# Shaping a minibinder against a LAGLIDADG homing endonuclease

The target is a LAGLIDADG homing endonuclease from Polyporales, or possibly one domain of it.

Target sequence: MILAQIYNKKRLINLEKSKFTLSDPLKAVLVGNILGDVYMIKLSAKANTRVVFRQGSINTEYLLYLYSLYQYFVATPPSISSITDKFIDKTRYNLSFTTLALPCFNQLYETFYVNGKKKKEYRLILLII

Starting 92-residue minibinder: GKDVKAKSGEKPSPDGKHWELSVNIKDKNSDGELTLNVLMIGPTKRQLRIARREIRKYLRMMKRAKTFEEARRILVQLMNRMKELGKIFAAE

Folding the sequences together gives this model.
């Protein structure tokens, strides 16, 4: 399988960003993944929200499936990221892709996050599941 | 060309199963910049060799491009070629 995508560093204006909408099916998938390994970044109160989809290397096919669902929101295509303990196990690494910073993600950020961290009640749910 | 800088890079995953290939073009006269990212999932040695050969061919063309717009068109052609190789390799 080959994934090939050109990306650039130019920023979208707010009007262009407002045209992105998160359908109910994609919202449901995102919510389920926020309880797992997906996380959101909002750099300030005025900034829009980015979503980082990340999976361990054993779940490569699942990451690529998520990419097929979210590709129109994507700023950075799937790439390999190393695990911080590079001398322990070379078979354990991450693949990830990152969305544009978009207003359509802001409400979910406010639902699940405070001060850059998932709210404690949602972290407890992750531990049970 | 004198107006365009072009370069490529590659990196295997830690276990060697997957390969990231990249091609970057940069406008010397502005802040214009584009990157083609190519992720190969579990390529054979032959498939990787073919992809490298195609990238080298297009990189040479981009380095000879007179303008950034010409280099951008060549980068799009390379992206489309990589997508076509993906279809060919999936049929193998």
């Amino acid at each position: 399988m080959i994934l090939a995508q050109i990306y650039n560093k130019k920023r979208l204006i707010n009007l262009e960003k407002s045209k992105f909408t998160l359908s109910d099916p994609l919202k449901a998938v995102l919510v389920g993944n926020i309880l797992g390994d997906v996380y959101m970044i909002k750099l300030s109160a005025k900034a829009n929200t980015r979503v980082v989809f990340r999976q361990g290397s054993i779940n490569t096919e699942y990451l690529l499936y998520l990419y097929s669902l979210y590709q129109y929101f994507v700023a950075t295509p799937p790439s390999i990221s190393s695990i911080t303990d590079k001398f322990i196990d070379k078979t354990r690494y991450n693949l990830s892709f990152t969305t544009l910073a978009l207003p359509c993600f802001n409400q979910l950020y406010e639902t699940f996050y405070v001060n850059g961290k998932k709210k404690k009640e949602y972290r407890l749910i992750l531990l049970i599941i | 060309g004198k107006d365009v800088k072009a370069k490529s890079g590659e990196k295997p995953s830690p276990d060697g199963k997957h390969w990231e290939l990249s091609v970057n073009i940069k406008d010397k006269n502005s802040d214009g910049e584009l990157t083609l990212n190519v992720l190969m999932i579990g390529p054979t040695k032959r498939q990787l060799r073919i992809a490298r050969r195609e990238i080298r061919k297009y990189l040479r063309m981009m380095k000879r491009a007179k303008t950034f717009e010409e280099a951008r068109r060549i980068l799009v052609q390379l992206m489309n070629r990589m997508k076509e190789l993906g279809k060919i390799f999936a049929a193998e």

The site spans the target's first strand, M1 to Y7, and a neighboring surface around P77 to I80 and Y93. The binder's third strand pairs with that first strand, its second helix lies alongside, and its second strand and preceding loop reach I80 and Y93. Every structure and binding outcome here comes from prediction rather than experiment. Each round mutates the best design so far and is compared with it.

## The binder's loop and sheet

What happens when the binder receives D15Y, L34Q and K83S?

The combination is predicted to be strongly deleterious and is dropped. Loop residue D15 hydrogen-bonds to target K90 and Y93, strand residue L34 touches target I6 and N8, and helix residue K83 meets target A4. The mutant cannot be placed reliably, so no single cause emerges.

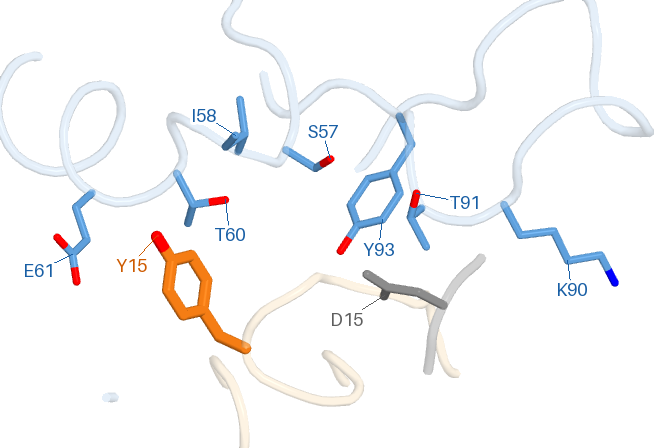
D15Y, overlaid on the earlier pose near target K90, T91 and Y93, with the old side chain gray, the new orange and target residues blue. Throughout, dashed lines are the polar contacts of just the one model drawn; a bond that most other predictions lack is treated as absent in the text.

How do E20R, L85A and F89Y fare?

Predicted binding is much weaker, with no dependable binding mode. Originally, E20 on the second strand hydrogen-bonds to the backbone of target I80, while helix residues F89 and, marginally, L85 touch target I2. Reversing a charge or reducing that nonpolar cover could each contribute.

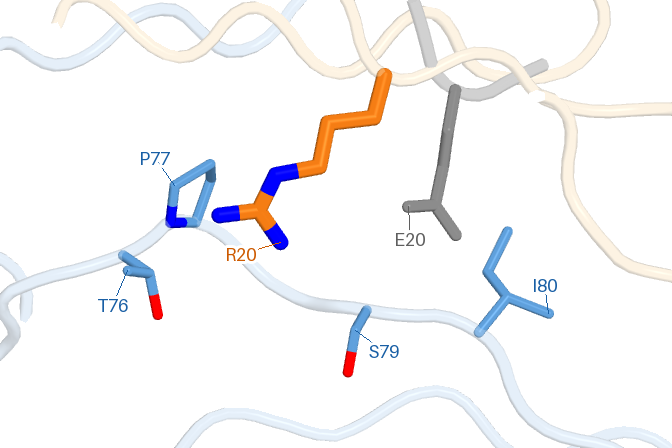
E20R beside target P77, S79 and I80.

What about E20Y, N37P and E84R?

This set scores far below the starting design, and its placement is uncertain. E84 has no steady target contact, but binder N37 pairs backbone to backbone with target Q5. Proline lacks an amide hydrogen and suits paired strands poorly, making it a plausible culprit, though E20 is also replaced.

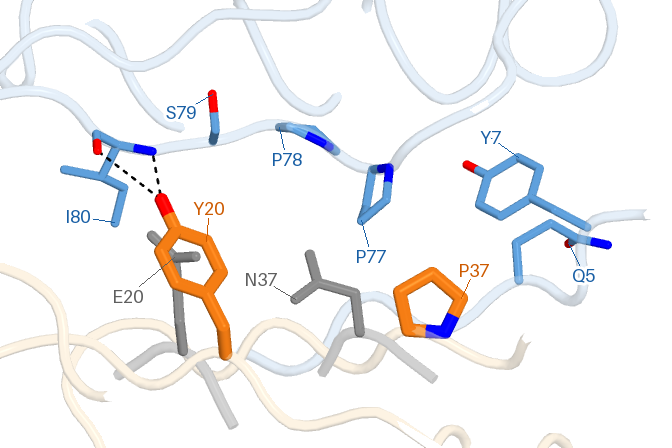
N37P and E20Y near target Q5, Y7, P77 and I80.

What does H18K do alone?

It is predicted to be very harmful, leaving no trustworthy model of the complex. H18, on the binder's second strand, rests against the ring of target Y93. A flexible, charged lysine probably suits that aromatic surface less well. The starting design remains the best so far.

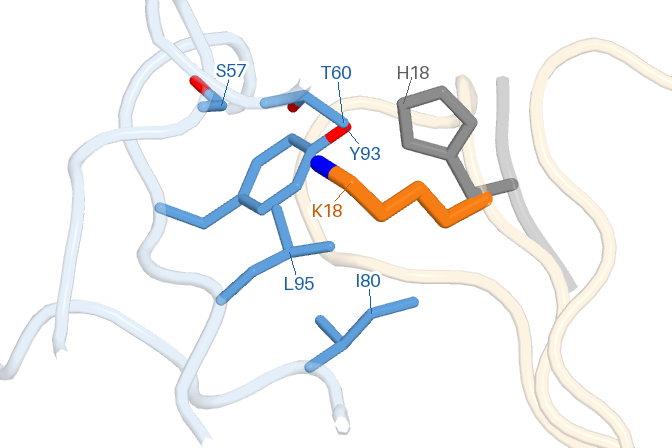
H18K, overlaid on the earlier pose near target T60, Y93 and L95.

## The helix beside the target's first strand

How does M79Q, in the binder's second helix, compare?

Predicted binding is stronger, and the mutation is carried forward. Methionine touches target A4, Q5 and I6. Glutamine keeps the A4 and I6 contacts and adds a hydrogen bond to the I6 backbone, while binder K83 eases away from A4. An amide of similar length apparently satisfies a backbone group that methionine only covers.

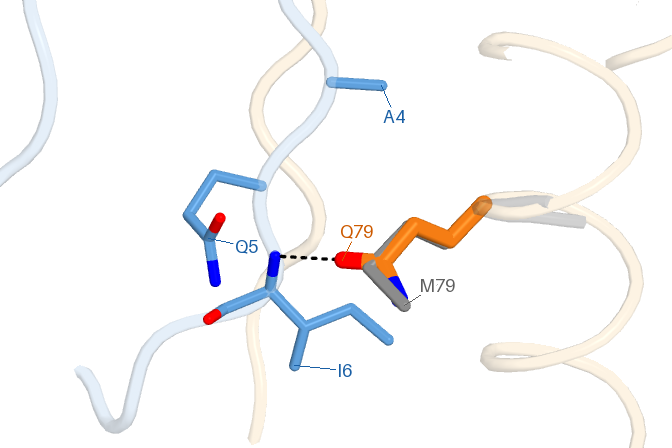
M79Q beside target A4, Q5 and I6.

And A90E, farther along that helix?

It is predicted to be neutral and is not kept. Alanine has no steady contact, whereas glutamate reaches target M1 and hydrogen-bonds to its backbone. A bond at an exposed chain end may gain little over bonding with water.

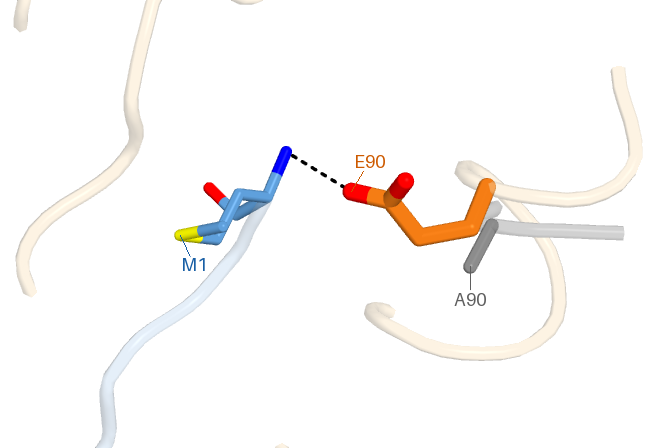
A90E next to target M1.

What follows from L34Y, K83L and F89K?

Together they are predicted to be harmless, and the best design so far is unchanged. Tyrosine preserves leucine's contacts with target I6 and N8, and L83 sits more firmly against target A4. K89 gives up target I2, but binder L85 now meets it and V76 meets I6. Gains and losses may cancel.

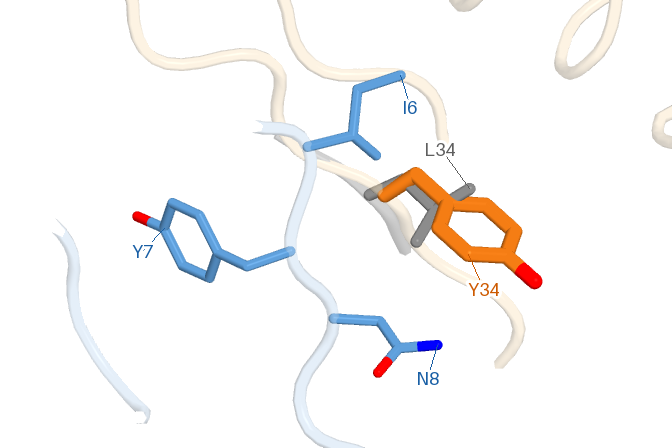
L34Y alongside target I6, Y7 and N8.

What is the effect of L75F?

The mutant scores far below the best design so far. Both side chains touch target I6 from the helix, but with phenylalanine, binder L34 loses I6, and binder S13 and N37 lose hydrogen bonds to target Y93 and P78. The larger ring seems to crowd this spot and shift the binder.

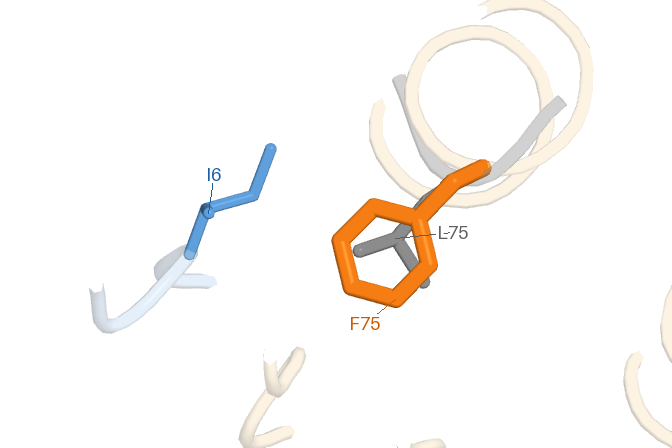
L75F against target I6.

How do L36I, Q79I and M82A perform?

They are predicted to be strongly deleterious, with no reliable placement. Binder L36 lies along target A4 to I6, Q79 bonds to the I6 backbone, and M82 grazes target I2 and A4. Isoleucine's side chain cannot replace that hydrogen bond, though altered branching at 36 and lost bulk at 82 may matter too.

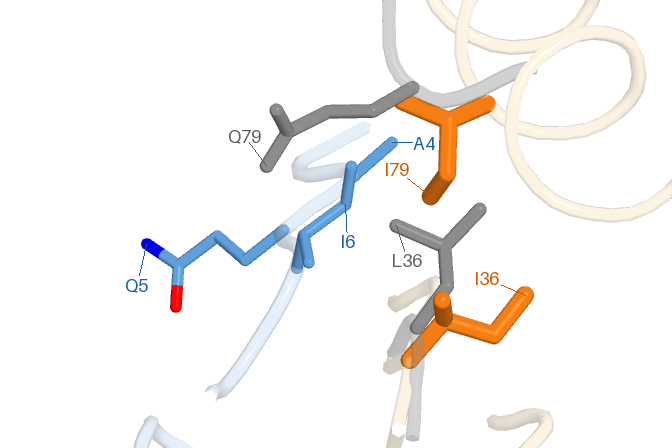
Q79I and L36I near target A4, Q5 and I6.

## Around target I80 and Y93

What does K11F do on the binder's first strand?

Predicted binding is essentially unchanged, so lysine stays. Both residues only brush target I80, suggesting that the ring finds little nonpolar surface to bury.

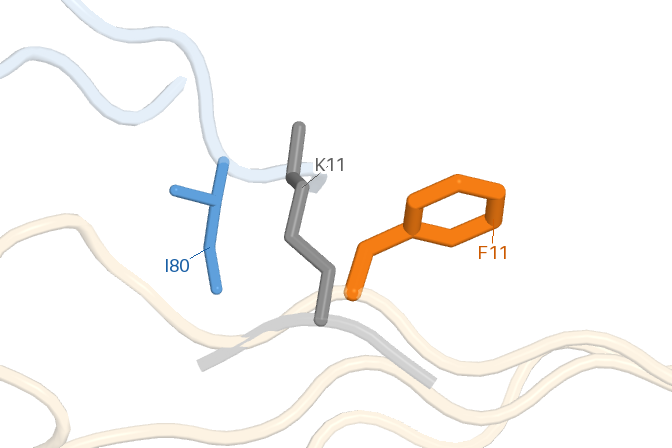
K11F near target I80.

What about K11E, H18N and E20L?

The trio is predicted to be very harmful, and the complex cannot be modelled with confidence. Binder K11 has little contact to lose. However, asparagine offers target Y93 less surface than histidine, and leucine cannot reproduce glutamate's side-chain bond to target I80. Either loss could explain the result.

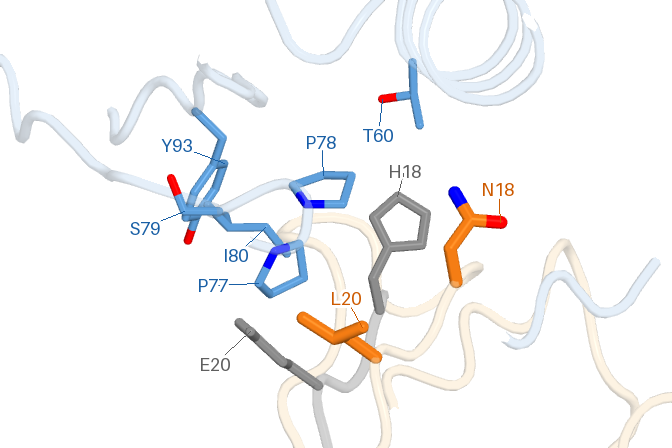
E20L and H18N near target S79, I80 and Y93.

How do E20Q, D31P and K83L compare?

Predicted binding is weaker, and the set is dropped. Glutamine retains the target S79 contact and I80 hydrogen bond, and L83 settles against target A4, but binder T35 loses its packing with target Y7. Loop position 31 has no steady contact either way. Proline might distort the approach to the third strand, though these contacts do not settle the cause.

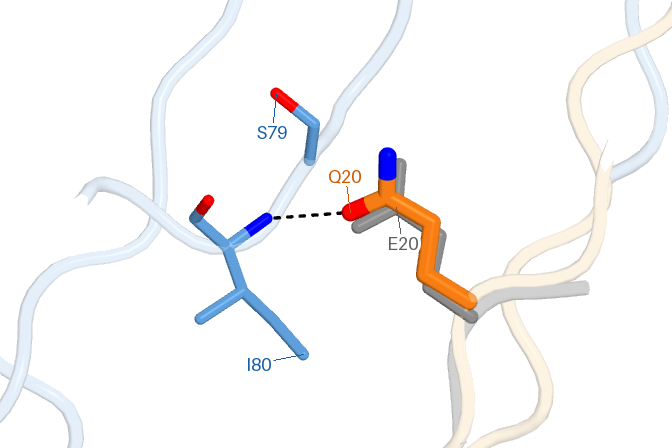
E20Q beside target S79 and I80.

What happens with S13V, E20R and L75I?

The design scores far below the best so far and has no credible binding mode. Valine removes the hydroxyl of binder S13, which hydrogen-bonds to target Y93. Arginine again reverses the charge beside target I80, and isoleucine reshapes the side chain facing target I6. Their effects cannot be separated.

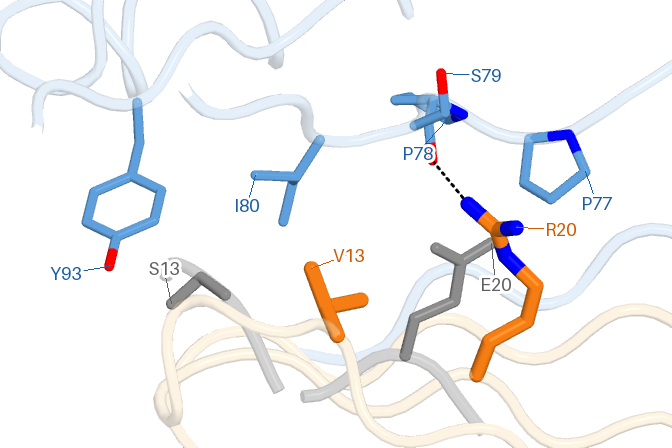
E20R and S13V near target S79, I80 and Y93.

And with D15M, E20L and F89M?

Predicted binding is much weaker. Binder M15 leaves target K90 and Y93 for S57 and T60, and L20 trades the target I80 hydrogen bond for contact with P77. M89 still touches target I2. Binder S13 also loses Y93, and T35 its packing with Y7. A new backbone bond between binder E33 and target K9 apparently cannot offset the loss of polar anchors.

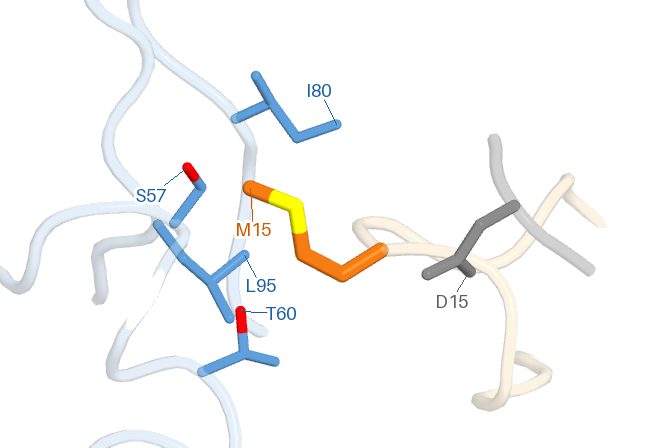
D15M, with the old binder overlaid on the new pose, near target S57, T60, I80 and L95.

How does K11R fare?

It is predicted to be neutral and is not adopted. Arginine turns lysine's glancing contact with target I80 into closer packing and a backbone hydrogen bond. As with A90E, an added bond does not guarantee a better prediction.

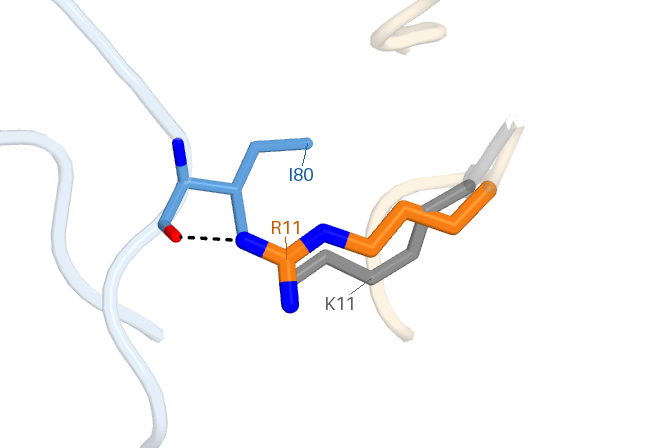
K11R beside target I80.

What do H18M, W19S and E20Q do on the binder's second strand?

They are predicted to be beneficial and are kept. Methionine retains target Y93 and extends to T60 and L95. Q20 preserves the target I80 hydrogen bond and adds packing there. S19 skims I80, where tryptophan had no steady contact. Binder S13 loses its bond to Y93, and I41 its contact with target L64. Wider nonpolar coverage at 18 is a plausible reason for the gain, but no mutation is isolated.

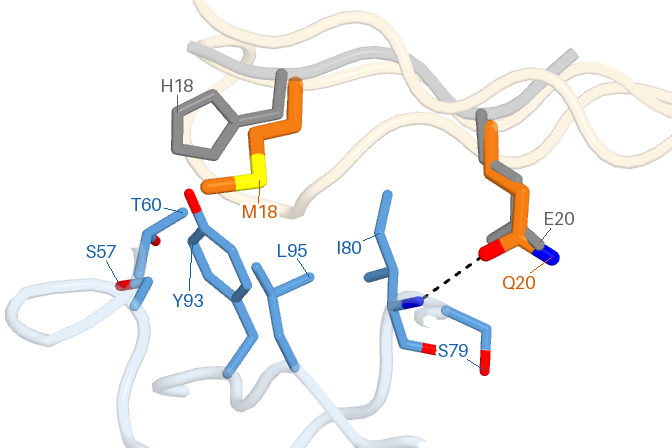
H18M and E20Q near target T60, S79, I80, Y93 and L95.

## What this target asks of a binder

The best design overall carries H18M, W19S, E20Q and M79Q. It scores far above the start, with a confidently predicted interface.

Final sequence: GKDVKAKSGEKPSPDGKMSQLSVNIKDKNSDGELTLNVLMIGPTKRQLRIARREIRKYLRMMKRAKTFEEARRILVQLQNRMKELGKIFAAE

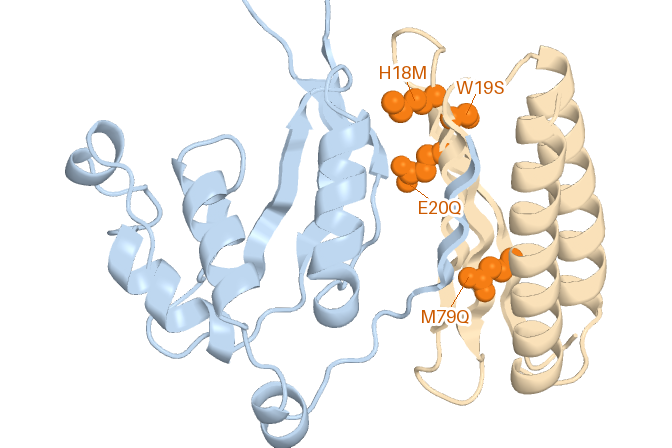
The final complex, with the target pale blue, the binder pale orange and side chains that differ from the start as orange spheres.

The predictions favor an intact paired strand, with binder T35, N37, L39 and I41 bonding to the backbone of target Y7, Q5, L3 and M1. Nonpolar side chains cover target I6, with leucine preferred to phenylalanine at binder position 75. Glutamine at 79 combines packing with a bond to the target backbone, modelled at A4 in the final complex.

Near target Y93, the best prediction has uncharged methionine at binder position 18, aspartate at 15 and a hydrogen-bonding glutamine at 20, facing target I80. Binder positions 11 and 90 tolerate the substitutions tried singly, without predicted gain.

The predictions argue most directly against lysine at binder position 18 and phenylalanine at 75. On evidence from combined mutations only, they also discourage proline in the paired strand, losing aspartate at 15, and arginine, tyrosine or leucine at 20.